# Editing a nanobody against an acylphosphatase

## The starting design

The target was an acylphosphatase from the Patescibacteria group, possibly one domain of the full protein, and the binder was a 124-residue nanobody. Both the structures and the effects of edits on binding were computed rather than measured.

Target sequence: MKHLDILLSGRVQGVGLRYQAKETADKLGLYGCARNLNDGGVFIEAEGNKSSLNQFLEWLKSSPGISEIKESEISESKIKGYREFQIY

Starting nanobody: QVQLVESGGGLVQTGDSLRLSCAASGRTFSSYSTGWFRQAPGKERELVAAISNSGEIEYYADFAKGRFTISRDNAKNMLYLRMSSLKPEDTAVYYCAAFSKSVISTRASRADYWGQGTQVTVSS

Residues are numbered sequentially along each chain, not by an antibody scheme.

The nanobody sat against the target's strands and a neighbouring helix. Its CDR3 loop paired backbone to backbone with target Ser72 and Ile74, while CDR3 arginines formed salt bridges with target Glu71 and Glu73. CDR2 reached target Lys2, Leu4 and Glu76, as well as Lys50, Asn54 and Lys61 on the helix. Each trial was made from the running best, initially this design, and compared with it.

## Trial 1: S52R + R107K

Binder Ser52 in CDR2 hydrogen-bonded to target Glu76, and Arg107 in CDR3 packed against target Glu71 in a salt bridge. With S52R + R107K, affinity was predicted to decrease sharply. No reliable pose emerged, so explanations are tentative. Arginine may have been too bulky at 52, and lysine keeps the charge at 107 but lacks arginine's broad hydrogen-bonding tip.

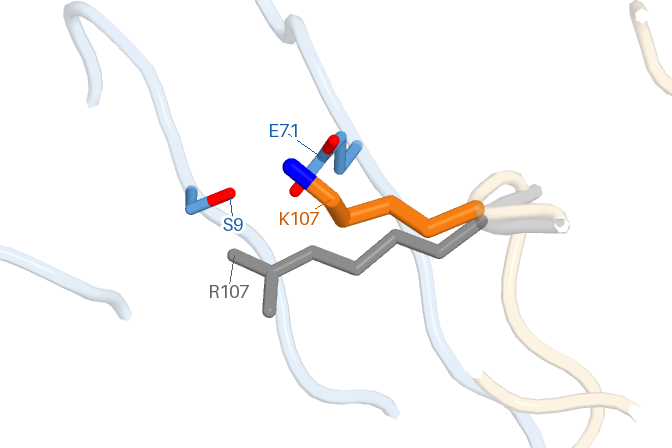
R107K overlaid on the earlier pose near target Ser9 and Glu71, with the old side chain gray, the new one orange and target residues blue. In every panel, a dashed line is a polar contact in that particular model; a bond that most other predictions lack is treated as absent in the text.

## Trial 2: S105D + T106K

In CDR3, Ser105 hydrogen-bonded to and packed against target Glu73, while Thr106 bonded to the backbone of target Ser72. What happened to predicted binding was that it fell steeply. The complex could not be modelled with confidence. Aspartate might repel Glu73, and lysine lacks threonine's hydroxyl and strand-favoring branched shape.

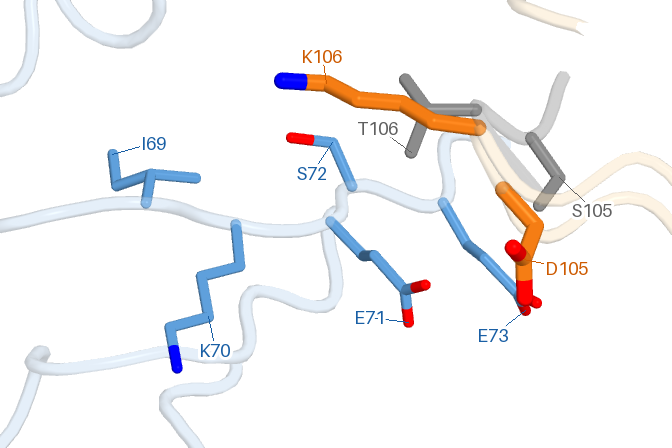
S105D and T106K overlaid on the earlier pose beside target Glu71, Ser72 and Glu73.

## Trial 3: I57S + R107N

Binder Ile57 in CDR2 rested on target Leu4 and Glu76, and Arg107 paired with target Glu71. In a word, the prediction was worse. The pose was uncertain, but serine offers little nonpolar surface and asparagine cannot form a salt bridge, so either edit could have been responsible.

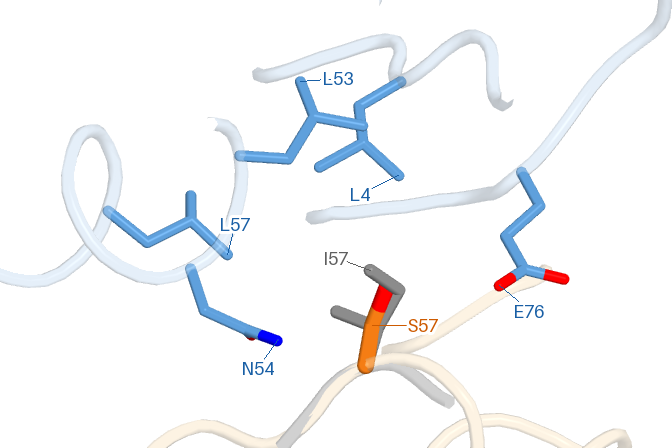
I57S overlaid on the earlier pose near target Leu4, Leu53 and Glu76.

## Trial 4: I104Y + S105R

Binder Ile104 packed on target Ile74 and paired with its backbone, while Ser105 touched target Glu73. With these edits, affinity was expected to drop greatly. No dependable placement was found. Although arginine complements glutamate in charge, the larger side chains may have crowded the paired strands.

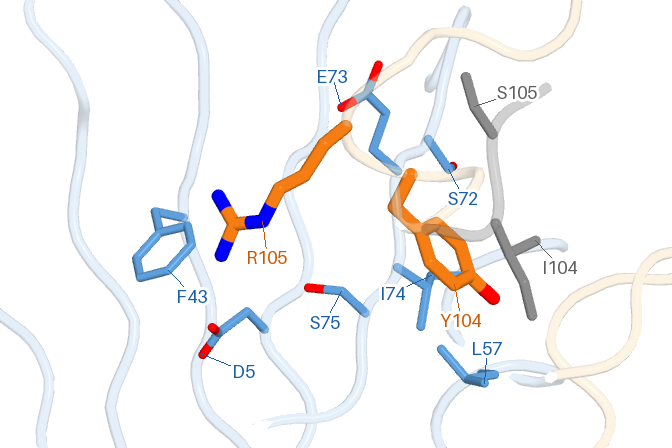
I104Y and S105R overlaid on the earlier pose along target Ser72, Glu73 and Ile74.

## Trial 5: N53V + R107M

Binder Asn53 in CDR2 only grazed target Glu76, whereas Arg107 lay against target Glu71. Computed binding went down a long way, and the binder's position was unresolved. Methionine is long and flexible like arginine but uncharged, so losing the salt bridge was a plausible cause, though valine may have contributed.

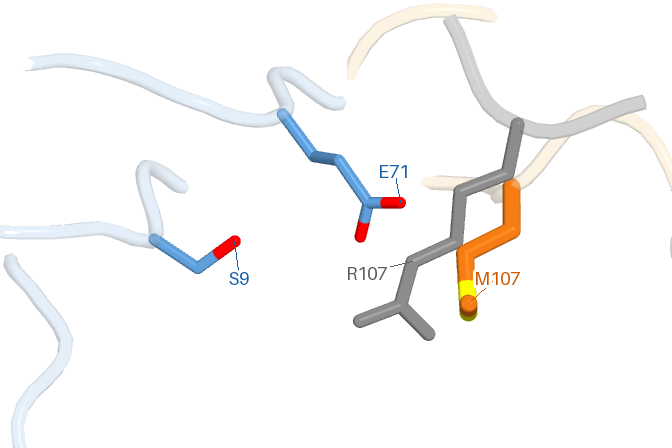
R107M overlaid on the earlier pose near target Ser9 and Glu71.

## Trial 6: I57V + I104L

Binder Ile57 packed on target Leu4 and Glu76, and Ile104 on target Ile74. The predicted verdict was much worse. No trustworthy pose showed why. Valine is one carbon smaller than isoleucine and leucine branches at a different atom, which suggests that shape mattered at one or both sites.

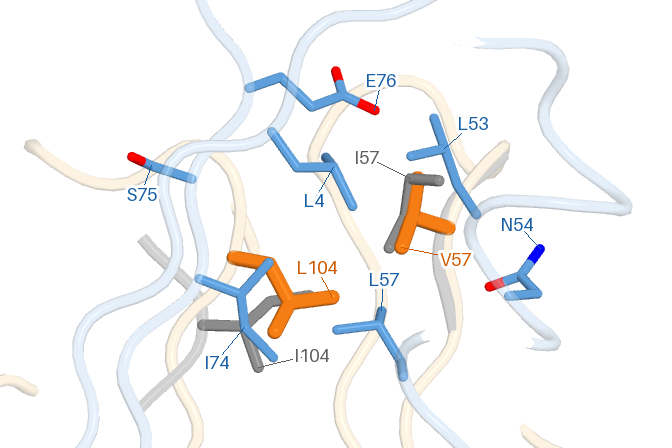
I57V and I104L overlaid on the earlier pose near target Leu4, Ile74 and Glu76.

## Trial 7: S52G + S54Q

Binder Ser52 and Ser54, both in CDR2, hydrogen-bonded to target Glu76. With S52G + S54Q, affinity was predicted to decrease. The modelled arrangement was unreliable. Glycine may have loosened the loop, and glutamine may have been too long for serine's place.

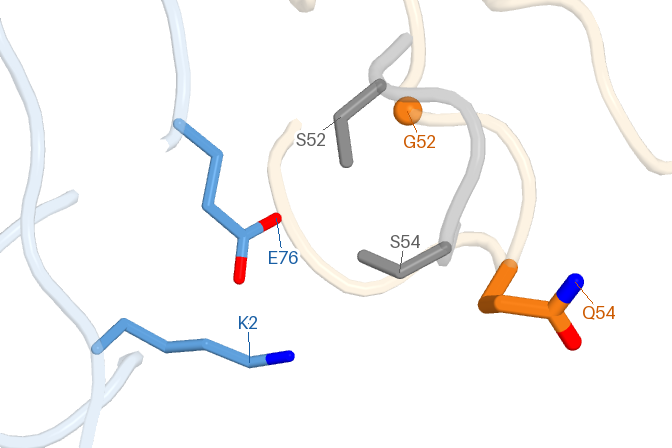
S52G and S54Q with target Lys2 and Glu76.

## Trial 8: N53L + I104V

Binder Asn53 brushed target Glu76, and Ile104 lay on target Ile74. What predicted binding did was fall sharply, leaving no convincing pose. Valine keeps isoleucine's branching but may have packed less fully, while leucine put a nonpolar group near a charge.

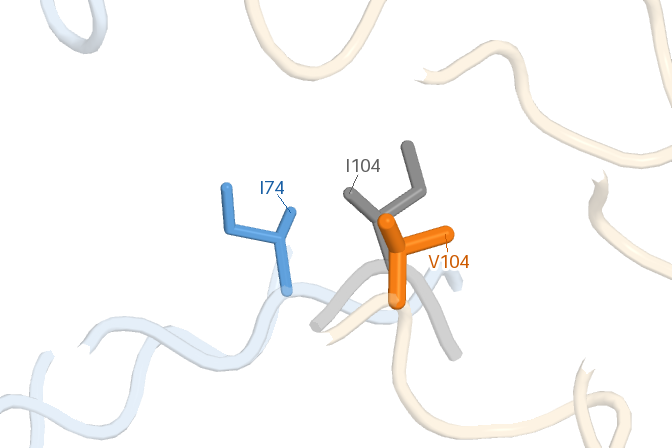
I104V overlaid on the earlier pose beside target Ile74.

## Trial 9: N53Q + S54L

Binder Asn53 made marginal contact with target Glu76, to which Ser54 hydrogen-bonded. In short, the prediction was far worse. With the pose in doubt, one can only infer that longer side chains, particularly nonpolar leucine, suited this charged corner poorly.

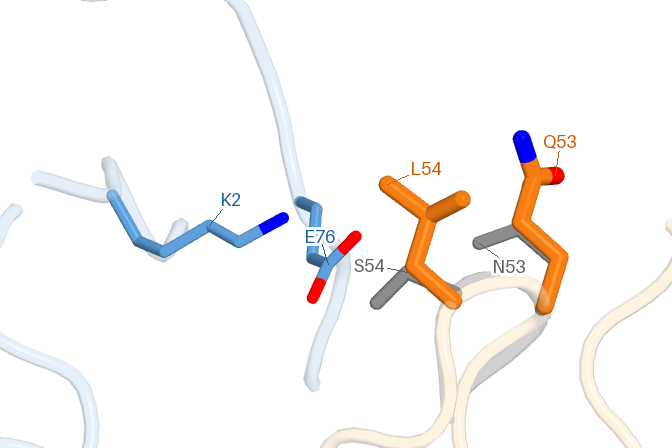
N53Q and S54L overlaid on the earlier pose near target Lys2 and Glu76.

## Trial 10: E56L + R110L

Binder Glu56 in CDR2 packed on target Lys2 and Lys50, formed a salt bridge with Lys2 and made a backbone hydrogen bond to target Asn54. Arg110 in CDR3 packed and paired with target Glu73. With leucine at both positions, affinity was expected to decline. No firm pose resulted, perhaps because neither leucine could answer the charge facing it.

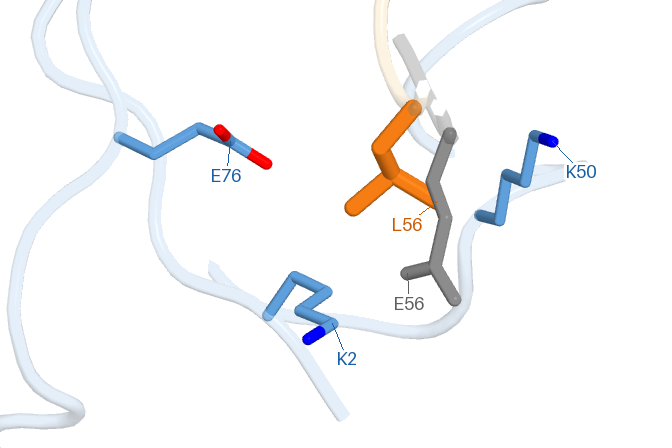
E56L with target Lys2, Lys50 and Glu76.

## Trial 11: I57Y + S105K

Binder Ile57 lay on target Leu4 and Glu76, and Ser105 hydrogen-bonded to target Glu73. Modelled binding went down, and the binder could not be placed securely. Tyrosine's ring may have fitted poorly, or lysine may have been too long to use the nearby negative charge.

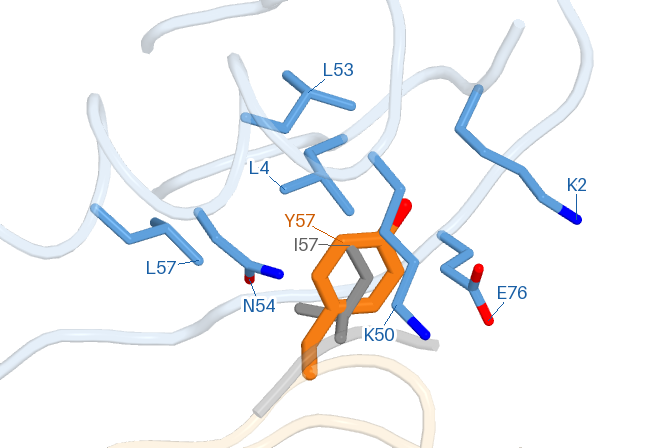
I57Y among target Lys2, Leu4, Leu53 and Glu76.

## Trial 12: R107L + R110D

Binder Arg107 and Arg110 formed salt bridges with target Glu71 and Glu73, respectively. Put briefly, the computed result was much worse. There was no credible pose, but the likely problem was charge: leucine removed one attraction, and aspartate turned the other into a potential repulsion.

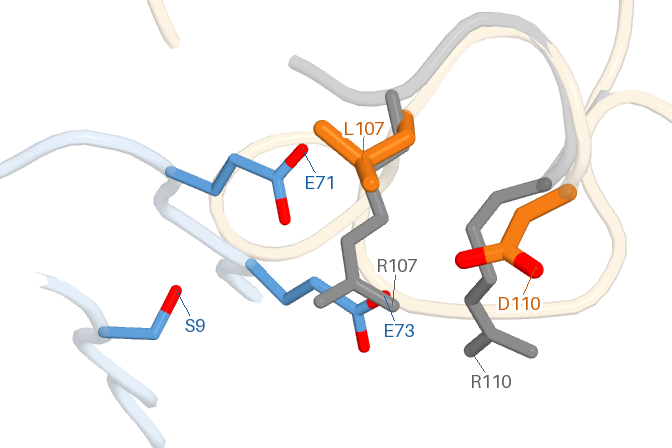
R107L and R110D overlaid on the earlier pose near target Glu71 and Glu73.

## Trial 13: N53D + S54D

Binder Asn53 skimmed target Glu76, and Ser54 hydrogen-bonded to it. With N53D + S54D, affinity was predicted to increase. This variant replaced the starting design as the running best, and both edits were carried forward.

Binder Asp54 formed a salt bridge with target Lys2. Elsewhere, binder Ile57 gained packing on Lys2 and Tyr59 a hydrogen bond to target Ser72. There were costs: both aspartates sat near the like charge of target Glu76, and the hydrogen bonds from binder Ser52 to Glu76 and from the Tyr60 backbone to target Lys61 disappeared. The new contacts apparently outweighed these, although neither edit was tested alone.

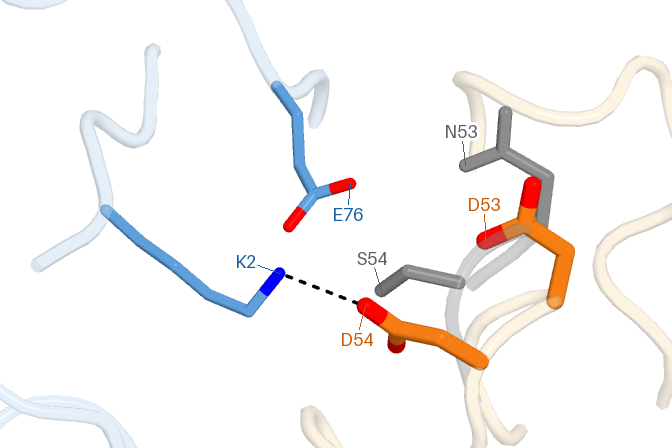
N53D and S54D with target Lys2 and Glu76.

## Trial 14: D54G + S102R

Binder Asp54 paired with target Lys2 near Glu76, while Ser102 in CDR3 scarcely touched target Ile74 and Ser75. What happened to predicted binding was that it dropped steeply. Neither new residue kept a consistent contact with the target. Glycine gave up the salt bridge, and arginine apparently added nothing to compensate.

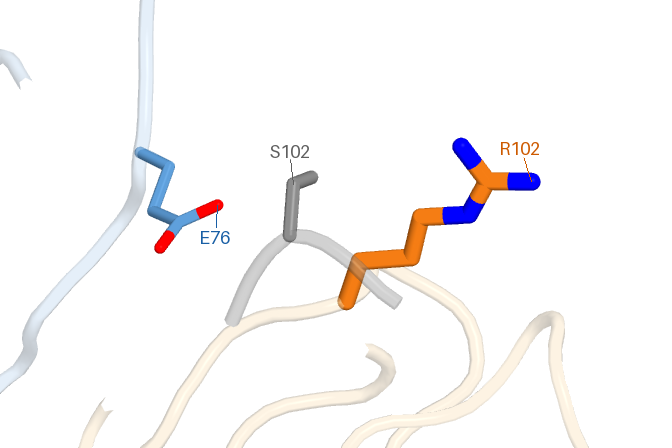
S102R near target Glu76.

## Trial 15: D54S + R110S

Binder Asp54 and Arg110 formed salt bridges with target Lys2 and Glu73, respectively. The prediction, summed up, was far worse. The pose became doubtful, probably because serine could replace neither charge. Restoring serine at 54 also left binder Asp53 near target Glu76 without its neighbour's offsetting attraction.

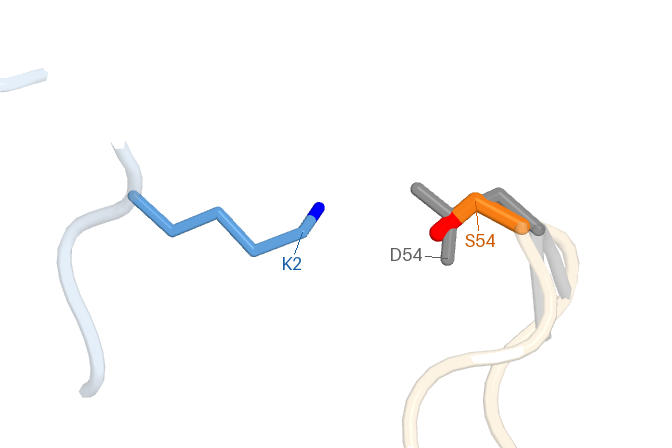
D54S overlaid on the earlier pose beside target Lys2.

## Trial 16: S105L + R107Y

Binder Ser105 now simply packed on target Glu73, and Arg107 still paired with target Glu71. With S105L + R107Y, affinity was expected to fall sharply. No well-defined complex emerged. Bulky, uncharged side chains were probably a poor match for this acidic stretch.

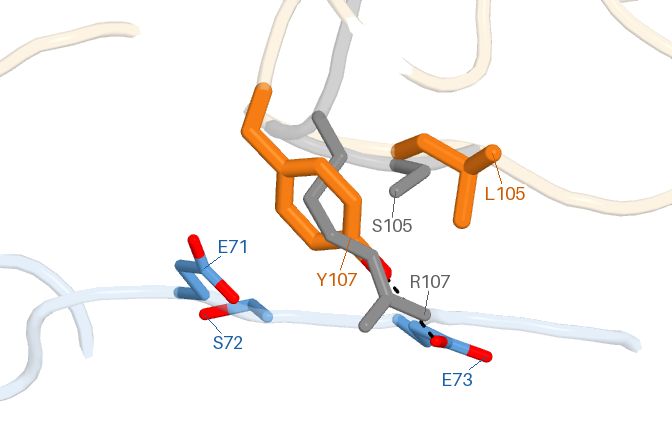
S105L and R107Y with target Glu71, Ser72 and Glu73.

## Trial 17: E56D + S102G

Binder Glu56 packed on target Lys2 and Lys50, with a salt bridge to Lys2, and Ser102 lightly touched target Ile74 and Ser75. Predicted binding went up, and both edits joined the running best.

Binder Asp56 kept the earlier contacts, including the backbone hydrogen bond to target Asn54, and added a salt bridge with Lys50. Binder Gly102 made a backbone-to-backbone hydrogen bond with target Glu76. The shorter acid may have sat better between the lysines, and glycine's flexibility may have let the strand pairing extend. Their separate contributions remained unknown.

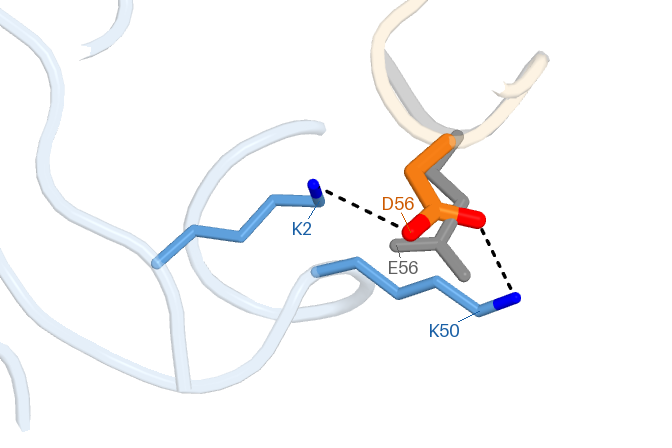
E56D with target Lys2 and Lys50.

## The final design

The overall best carried N53D + S54D + E56D + S102G. It was predicted to bind far better than the starting design, with moderate confidence in the modelled interface.

Final nanobody: QVQLVESGGGLVQTGDSLRLSCAASGRTFSSYSTGWFRQAPGKERELVAAISDDGDIEYYADFAKGRFTISRDNAKNMLYLRMSSLKPEDTAVYYCAAFSKGVISTRASRADYWGQGTQVTVSS

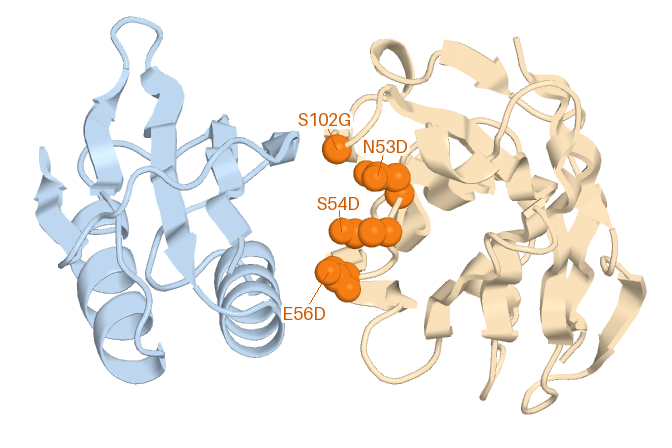
The whole final complex, with the target pale blue, the binder pale orange and side chains that differ from the start as orange spheres.

## What this target wants from a binder

The predictions favored backbone pairing along the target's strand, with binder Gly102, Ile104 and Thr106 meeting target Glu76, Ile74 and Ser72. Beside these, they favored a small serine at binder position 105 and arginines at 107 and 110, facing target Glu71 and Glu73.

In CDR2, they favored short acidic side chains at 54 and 56, directed at target Lys2 and Lys50. Binder Asp53 accompanied these but showed no favorable contact of its own. Binder Ile57 supplied packing against target Lys2, Leu4 and Leu53, Tyr59 lay on target Ser72 and Ile74, and framework Asp62 paired with target Lys61.

The predictions disfavored variants that replaced either arginine, reshaped either isoleucine, enlarged position 105 or stripped the charge from 54 or 56. Because every trial changed two residues, these cautions apply most firmly to the pairs tested.